Engineer: The target is a bacterial VOC family protein, possibly just one domain of it. The site is a face of strands and their surrounding loops, and the binder is a helical minibinder of 84 residues.

Target: MPQDAILVVDGRTLGAVRRLRAAAAPATIKGIQQPSRAEYSVELGAFSVSLAVKDIQASATFYESLGFTKHGGDIAQNRLILKNGETVLGLFQGMFERNSLTFNPGWDQNAGPLETFTDVRDLQRQLRASGADFLAEADEETTGPASFVVVDPDGNPVIVDQHV

Starting binder: MTEKEKFIEEAKKRIYDEIENGFDSEKALEQANSFSIEELKIYFKVASEYKGSGGLTEEQQDAKNMLRAFLLKLIADVMLDKRK

Folding the sequences together gives this model.
Amino acid sequence: MPQDAILVVDGRTLGAVRRLRAAAAPATIKGIQQPSRAEYSVELGAFSVSLAVKDIQASATFYESLGFTKHGGDIAQNRLILKNGETVLGLFQGMFERNSLTFNPGWDQNAGPLETFTDVRDLQRQLRASGADFLAEADEETTGPASFVVVDPDGNPVIVDQHV
Amino acid sequence: MTEKEKFIEEAKKRIYDEIENGFDSEKALEQANSFSIEELKIYFKVASEYKGSGGLTEEQQDAKNMLRAFLLKLIADVMLDKRK
């Protein structure tokens, strides 16, 4: 796997960690409105941060001193995916001027499929109802893979990219 | 053939090559350097819809995922720059 998405997977090793989780049937706590985990749980899936960097070699050296190791990408193509435990960073030189956040509904941090997750179109409908600022929208007449892009109140792009 | 239809046919050729033979971010950036937001969204749609003639290999699916992620980030970046 020479080139990976922002959230990097190695197809040979990542299929070993699969978790089947039933949605919990939570007890209702009296006096406090808590949605059931299955009903109101927003499960965003995998998470990564993409950093726009000026010198990818210097940035790689810095994050390696924090215990990050290469997980994917190609530094010769000015992109590098670093991982430390469950933490995933993408470094991109010369492509974007902004940092961004990415969530992948339906994937765990190793791009393994999750049995239950909040569909990207459901997330989109919730955010639209709250007045979120969309740059791109999923087609709500489809199922399966789809994505949207919103901007948080401070101008940070938030990408929700569902691959399943 | 309209200019938009011609652009879509060119996009298909380039996008299918990137998916089938490996995502190359330098080439993708060079090609997209002067694109409008509409043109970037066309690229993203073409990439998202491509499923291969007999399906995609795991490597081709990874390349498709990476290309789509690249395009989403570029769309966001360009759109936010235009709001300044």

Analyst: All structures and binding outcomes here are computed predictions, not measurements.

Engineer: Is the binder variant Ala76→Leu/Asp77→Val/Leu80→Glu better, worse or the same as the starting design?

Analyst: Far worse, as predicted, with no reliable bound arrangement. Originally, Asp77 pairs with target Arg98, while Ala76 and Leu80 cover target Pro157. Losing that pairing and putting charge on a hydrophobic patch are plausible causes.

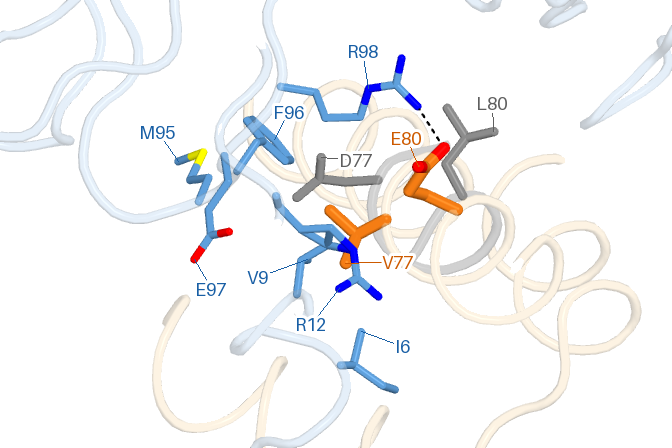
Leu80→Glu and Asp77→Val near target Phe96, Glu97 and Arg98, with old side chains gray, new ones orange and target residues blue. In every panel, a dashed line is a polar contact in that particular model; the discussion ignores those that don't recur across predictions.

Engineer: Does Asp24→Thr/Arg68→Gln/Arg83→His leave binding intact?

Analyst: No, predicted binding suffers badly. The arginines give up salt bridges to target Asp161 and Asp133, which neutral replacements cannot supply. Thr24 also touches target Gln77 without the former hydrogen bond.

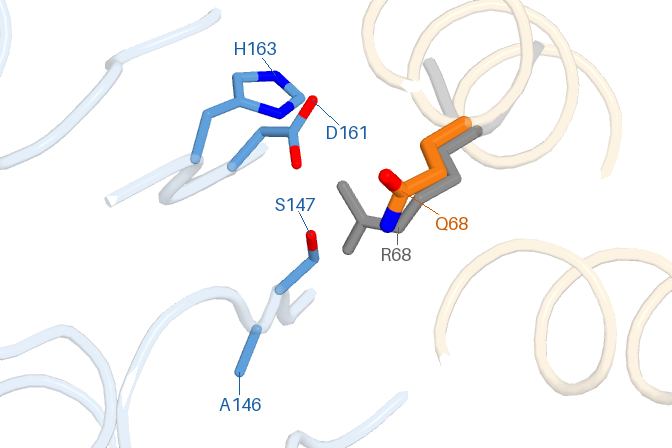
Arg68→Gln beside target Ser147, Asp161 and His163.

Engineer: What does Ser25→Gly/Lys73→Gly/Arg83→Gln do to binding strength?

Analyst: Predicted strength falls steeply, and no dependable complex emerges. The mutations remove Ser25's hydroxyl near target Gln77 and Arg79, Lys73's long chain against target Phe96 and Ile159, and Arg83's charge. Glycine may also loosen the helices.

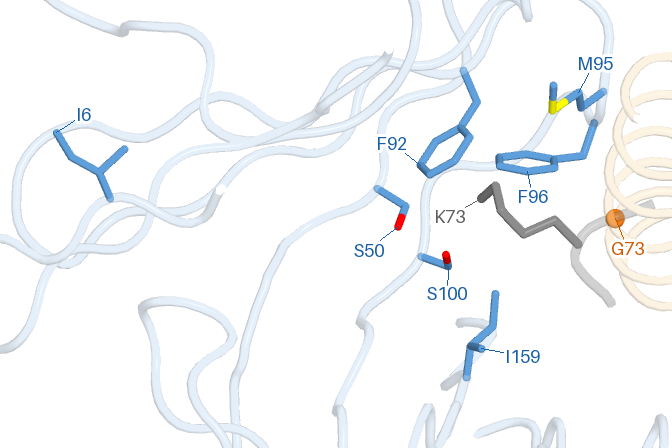
Lys73→Gly among target Ser50, Phe96 and Ile159.

Engineer: How does Asp62→Gln/Leu74→Lys/Met79→Glu compare?

Analyst: It is predicted to be better and becomes the running best. Lys74 keeps leucine's contact with target Phe96 and adds a hydrogen bond to the target's Met95 backbone, a possible source of the gain. Gln62 moves from target Met1 to Pro2, and Glu79 still touches target Leu135.

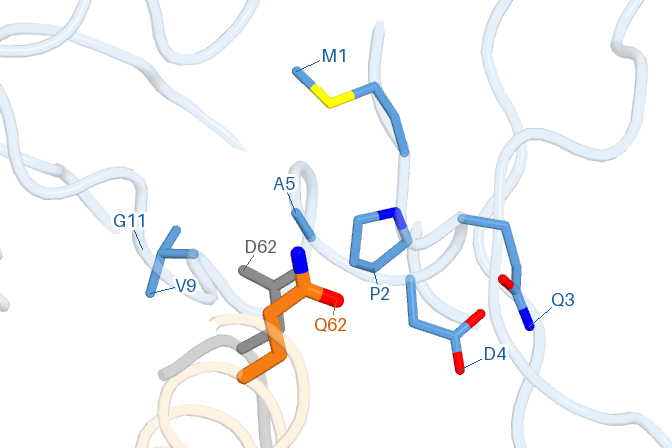
Asp62→Gln near target Met1 and Pro2.

Engineer: Does binding survive Phe44→Tyr/Asp77→Asn/Glu79→Asp?

Analyst: No, the prediction is far worse. Asn77 retains hydrogen bonds to the target backbone but loses the salt bridge to target Arg98, suggesting that charge matters here. Contacts at binder positions 44 and 79 hardly change.

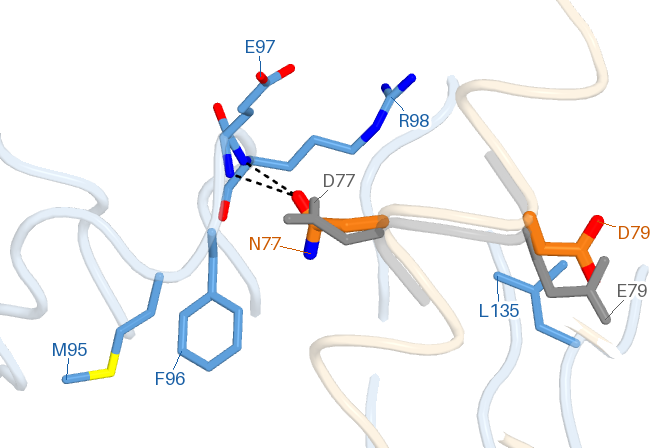
Asp77→Asn and Glu79→Asp with target Glu97, Arg98 and Leu135.

Engineer: What is the impact of Asp24→Pro/Glu26→Lys/Leu72→Val?

Analyst: Predicted binding weakens. Leu72 spans target Ser147, Val149, Ile159 and Asp161, whereas the shorter valine reaches only Ile159. Pro24 and Lys26 gain contacts around target Gln77 and Arg79, but binder Ser25 loses backbone hydrogen bonds there.

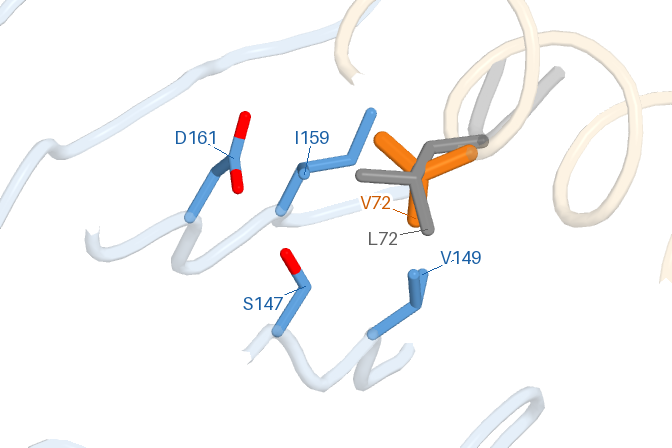
Leu72→Val facing target Ser147, Val149, Ile159 and Asp161.

Engineer: Is Leu80→Asp/Asp81→Glu better or worse than the running best?

Analyst: Far worse in the predictions. Asp80 gains a salt bridge to target Arg98 but abandons target Leu135, Val151 and Pro157. Binder positions 77 and 81 both lose their bridges to that arginine, so the new pairing appears a poor trade.

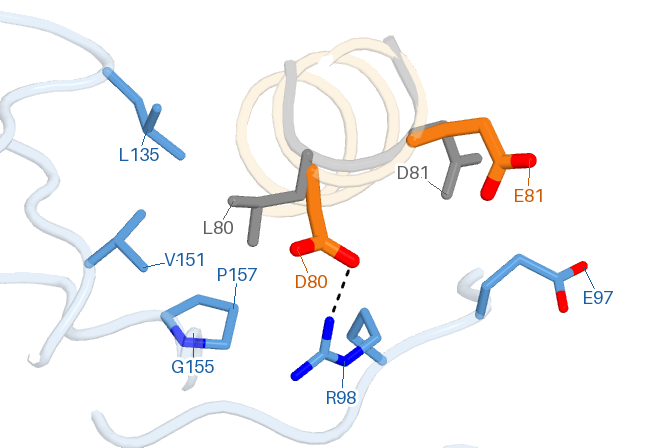
Leu80→Asp and Asp81→Glu near target Arg98, Leu135, Val151 and Pro157.

Engineer: Does Leu29→Phe/Lys73→Tyr/Ala76→Val preserve binding?

Analyst: No, it is predicted to impair it severely. Tyr73 adds a hydrogen bond to target Ser50, Val76 reaches target Val149, and Phe29 stays against target Met95. Yet binder Phe70 leaves target Phe96, and binder Lys41 and Lys74 lose hydrogen bonds to the target backbone. The added bulk may disturb the fit.

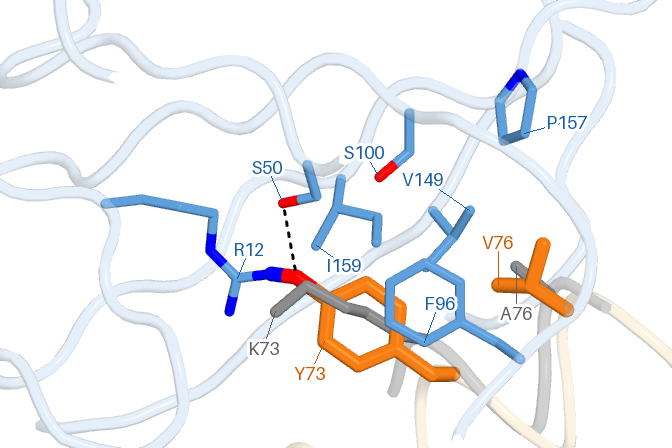
Lys73→Tyr and Ala76→Val with target Ser50, Phe96, Val149 and Pro157.

Engineer: How does Phe23→Ile/Lys74→Ala/Arg83→Tyr affect binding strength?

Analyst: The predicted loss is large, and the binder repositions. Ile23 lacks the ring that lay against target Arg79, Ala74 cannot hydrogen-bond to the target's Met95 backbone, and Tyr83 drops the bridge to target Asp133. Any of these could contribute.

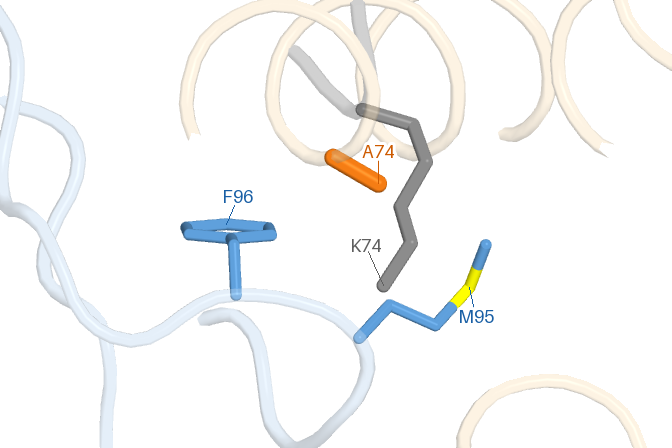
Lys74→Ala beside target Met95 and Phe96.

Engineer: Where does Phe44→His/Asn65→Tyr stand against the running best?

Analyst: Ahead in the predictions, so it is carried forward. Tyr65 extends asparagine's contact with target His163 to Trp107, plausibly suiting those aromatic neighbours. His44, like phenylalanine, only grazes target Ser147. Binder Lys45 also gains a salt bridge to target Asp139, and binder Arg68 a hydrogen bond to target His163.

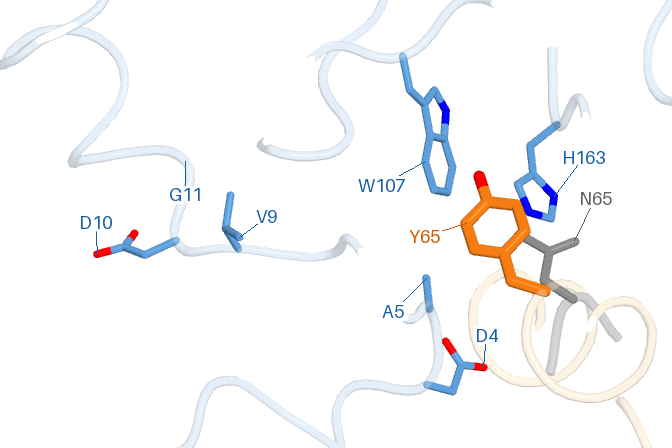
Asn65→Tyr near target Trp107 and His163.

Engineer: Is binding intact with Asp24→Phe/Lys41→Glu/Leu80→Pro?

Analyst: No, predicted binding is much poorer, and the binder sits differently. Pro80 gives up leucine's hydrophobic contacts and probably distorts the helix. Glu41 loses the hydrogen bond to the target's Leu135 backbone, while Phe24 finds no lasting partner.

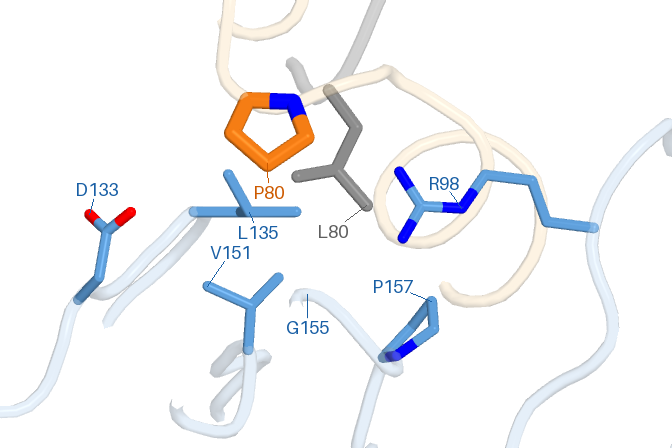
Leu80→Pro near target Arg98, Leu135, Val151 and Pro157.

Engineer: What effect does Glu58→Pro/Ala69→Gly have?

Analyst: Predicted strength is essentially unaffected, and the running best stays. Neither residue at binder position 58 engages the target, and position 69 just brushes target Asp161 either way, so there seems little to lose.

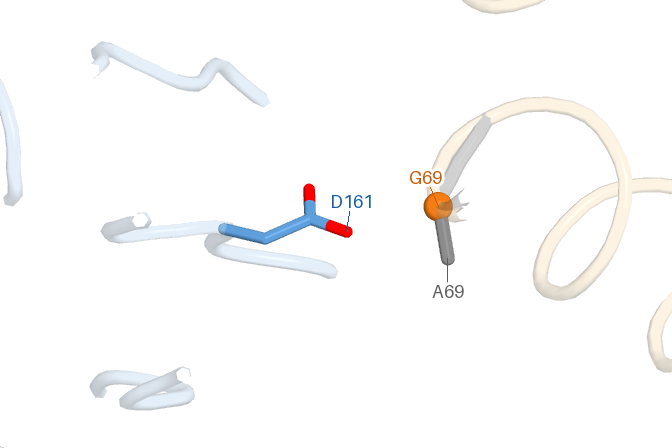
Ala69→Gly beside target Asp161.

Engineer: Is Tyr65→Gln/Ala69→Val/Lys73→Ile better, worse or the same?

Analyst: Worse, by prediction. Ile73 keeps target Phe96 and Ile159 but misses Ser50 and Phe92, perhaps for lack of reach. Gln65 still meets target Trp107 and His163, though without a ring, and Val69 makes no persistent contact.

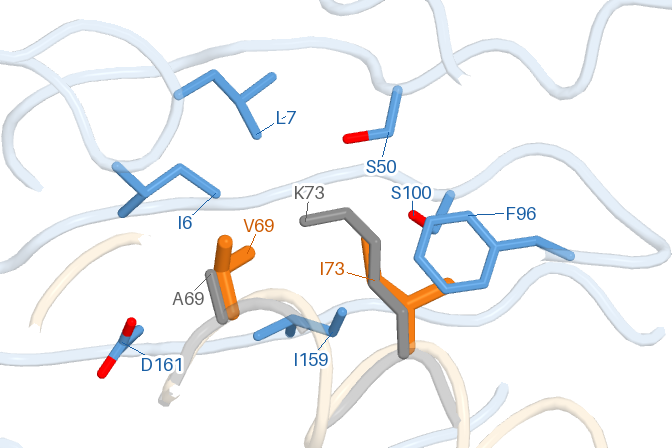
Lys73→Ile and Ala69→Val with target Ser50, Phe96, Ile159 and Asp161.

Engineer: Does Tyr16→Glu/Ser48→Thr/Ala69→Gly leave binding intact?

Analyst: Yes, and predicted binding improves, making this the running best. Thr48 touches target Pro145, which serine does not, possibly thanks to its extra methyl group. Binder position 16 stays off the target and position 69 remains marginal, though either could act indirectly.

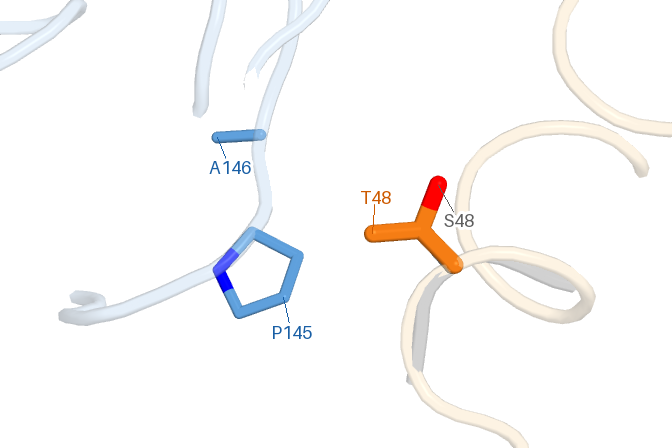
Ser48→Thr near target Pro145 and Ala146.

Engineer: What happens to binding strength with Lys45→Arg/Tyr65→Asn/Met66→Glu?

Analyst: It is predicted to stay about level, so the running best remains. Arg45 loses the bridge to target Asp139, and Asn65 leaves target Trp107 while hydrogen-bonding to His163. Glu66 turns methionine's contact with target Arg79 into a salt bridge, which may offset the losses.

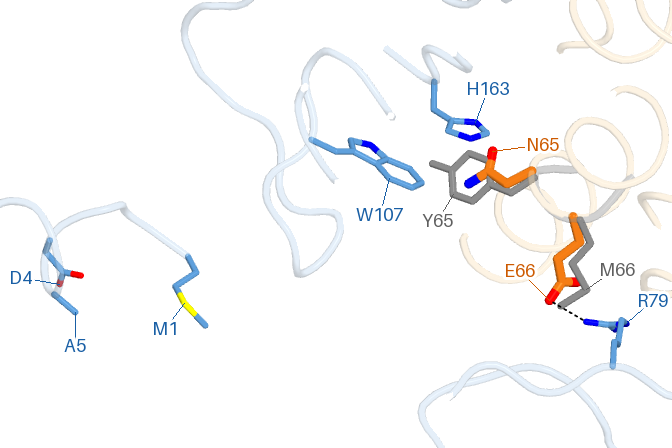
Tyr65→Asn and Met66→Glu with target Arg79, Trp107 and His163.

Engineer: How does Ser25→Glu/Leu72→His/Glu79→Ile compare with the running best?

Analyst: It is predicted to be worse. Glu25 pairs with target Arg79 but sheds serine's hydrogen bonds to target Gln77. His72 hydrogen-bonds to target Ser147 yet loses Val149, and Ile79 keeps target Leu135. The new polar contacts apparently fail to compensate.

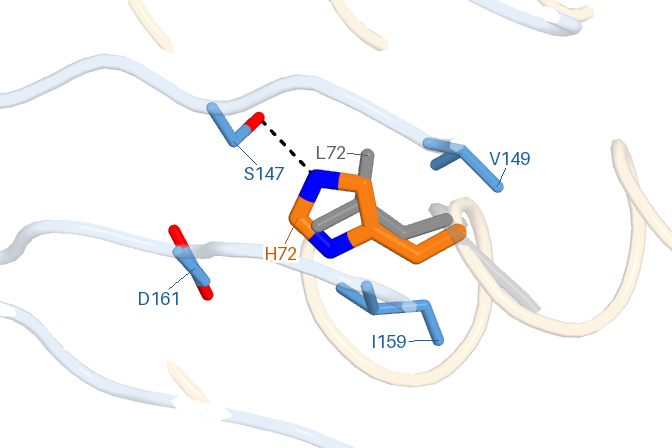
Leu72→His facing target Ser147, Val149, Ile159 and Asp161.

Engineer: Does binding hold up with His44→Asp/Leu80→Tyr?

Analyst: No, predicted binding declines. Tyr80 lies against target Arg98 and Gly155 but leaves Leu135, Val151 and Pro157, suggesting that the ring fits this patch less well than leucine. Asp44 remains at the fringe, near target Ser147.

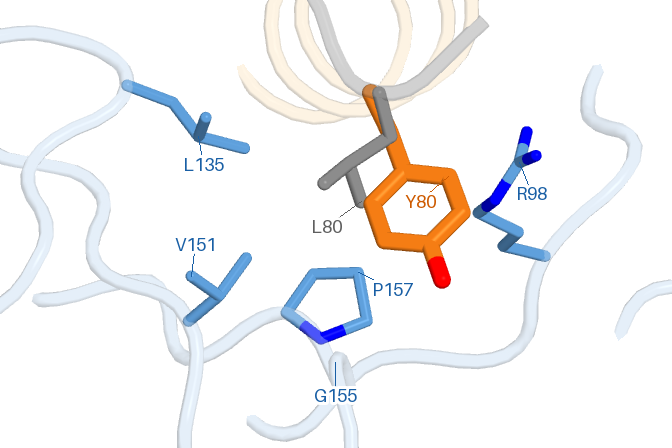
Leu80→Tyr among target Arg98, Leu135, Val151, Gly155 and Pro157.

Engineer: Which design is best overall, and what does this target want?

Analyst: The best combines Asp62→Gln/Leu74→Lys/Met79→Glu, Phe44→His/Asn65→Tyr and Tyr16→Glu/Ser48→Thr/Ala69→Gly. It is predicted to bind far better than the start, with a confidently modelled interface.

Final binder: MTEKEKFIEEAKKRIEDEIENGFDSEKALEQANSFSIEELKIYHKVATEYKGSGGLTEEQQQAKYMLRGFLLKKIADVELDKRK

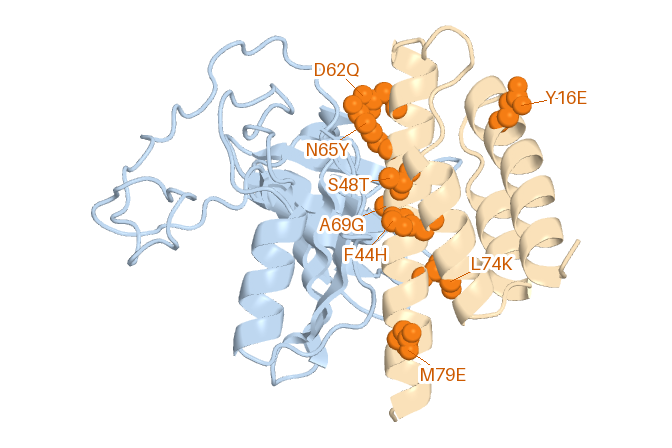
The final complex, with the target pale blue, the binder pale orange and side chains that differ from the start as orange spheres.

Analyst: Mutations always come in groups here, so individual preferences are inferences. The binder's fourth helix carries most of the interface. The predictions favor leucine at binder position 72, over target Val149 and Ile159, and at 80, over target Leu135, Val151 and Pro157, with a small alanine at 76. Long lysines suit binder positions 73 and 74 beside target Phe96.

Around that core, they favor complementary charges: binder Arg68 with target Asp161, binder Asp77 and Asp81 with target Arg98, and binder Arg83 with target Asp133. At the edges, binder Ser25 hydrogen-bonds to target Gln77, binder Thr48 meets target Pro145, and binder Tyr65 meets target Trp107, though that ring appears replaceable.

The predictions argue against charge, proline or an aromatic ring at binder position 80, shorter or polar residues at 72, added bulk at 76, replacing Lys73, and neutralizing Arg68, Asp77 or Arg83.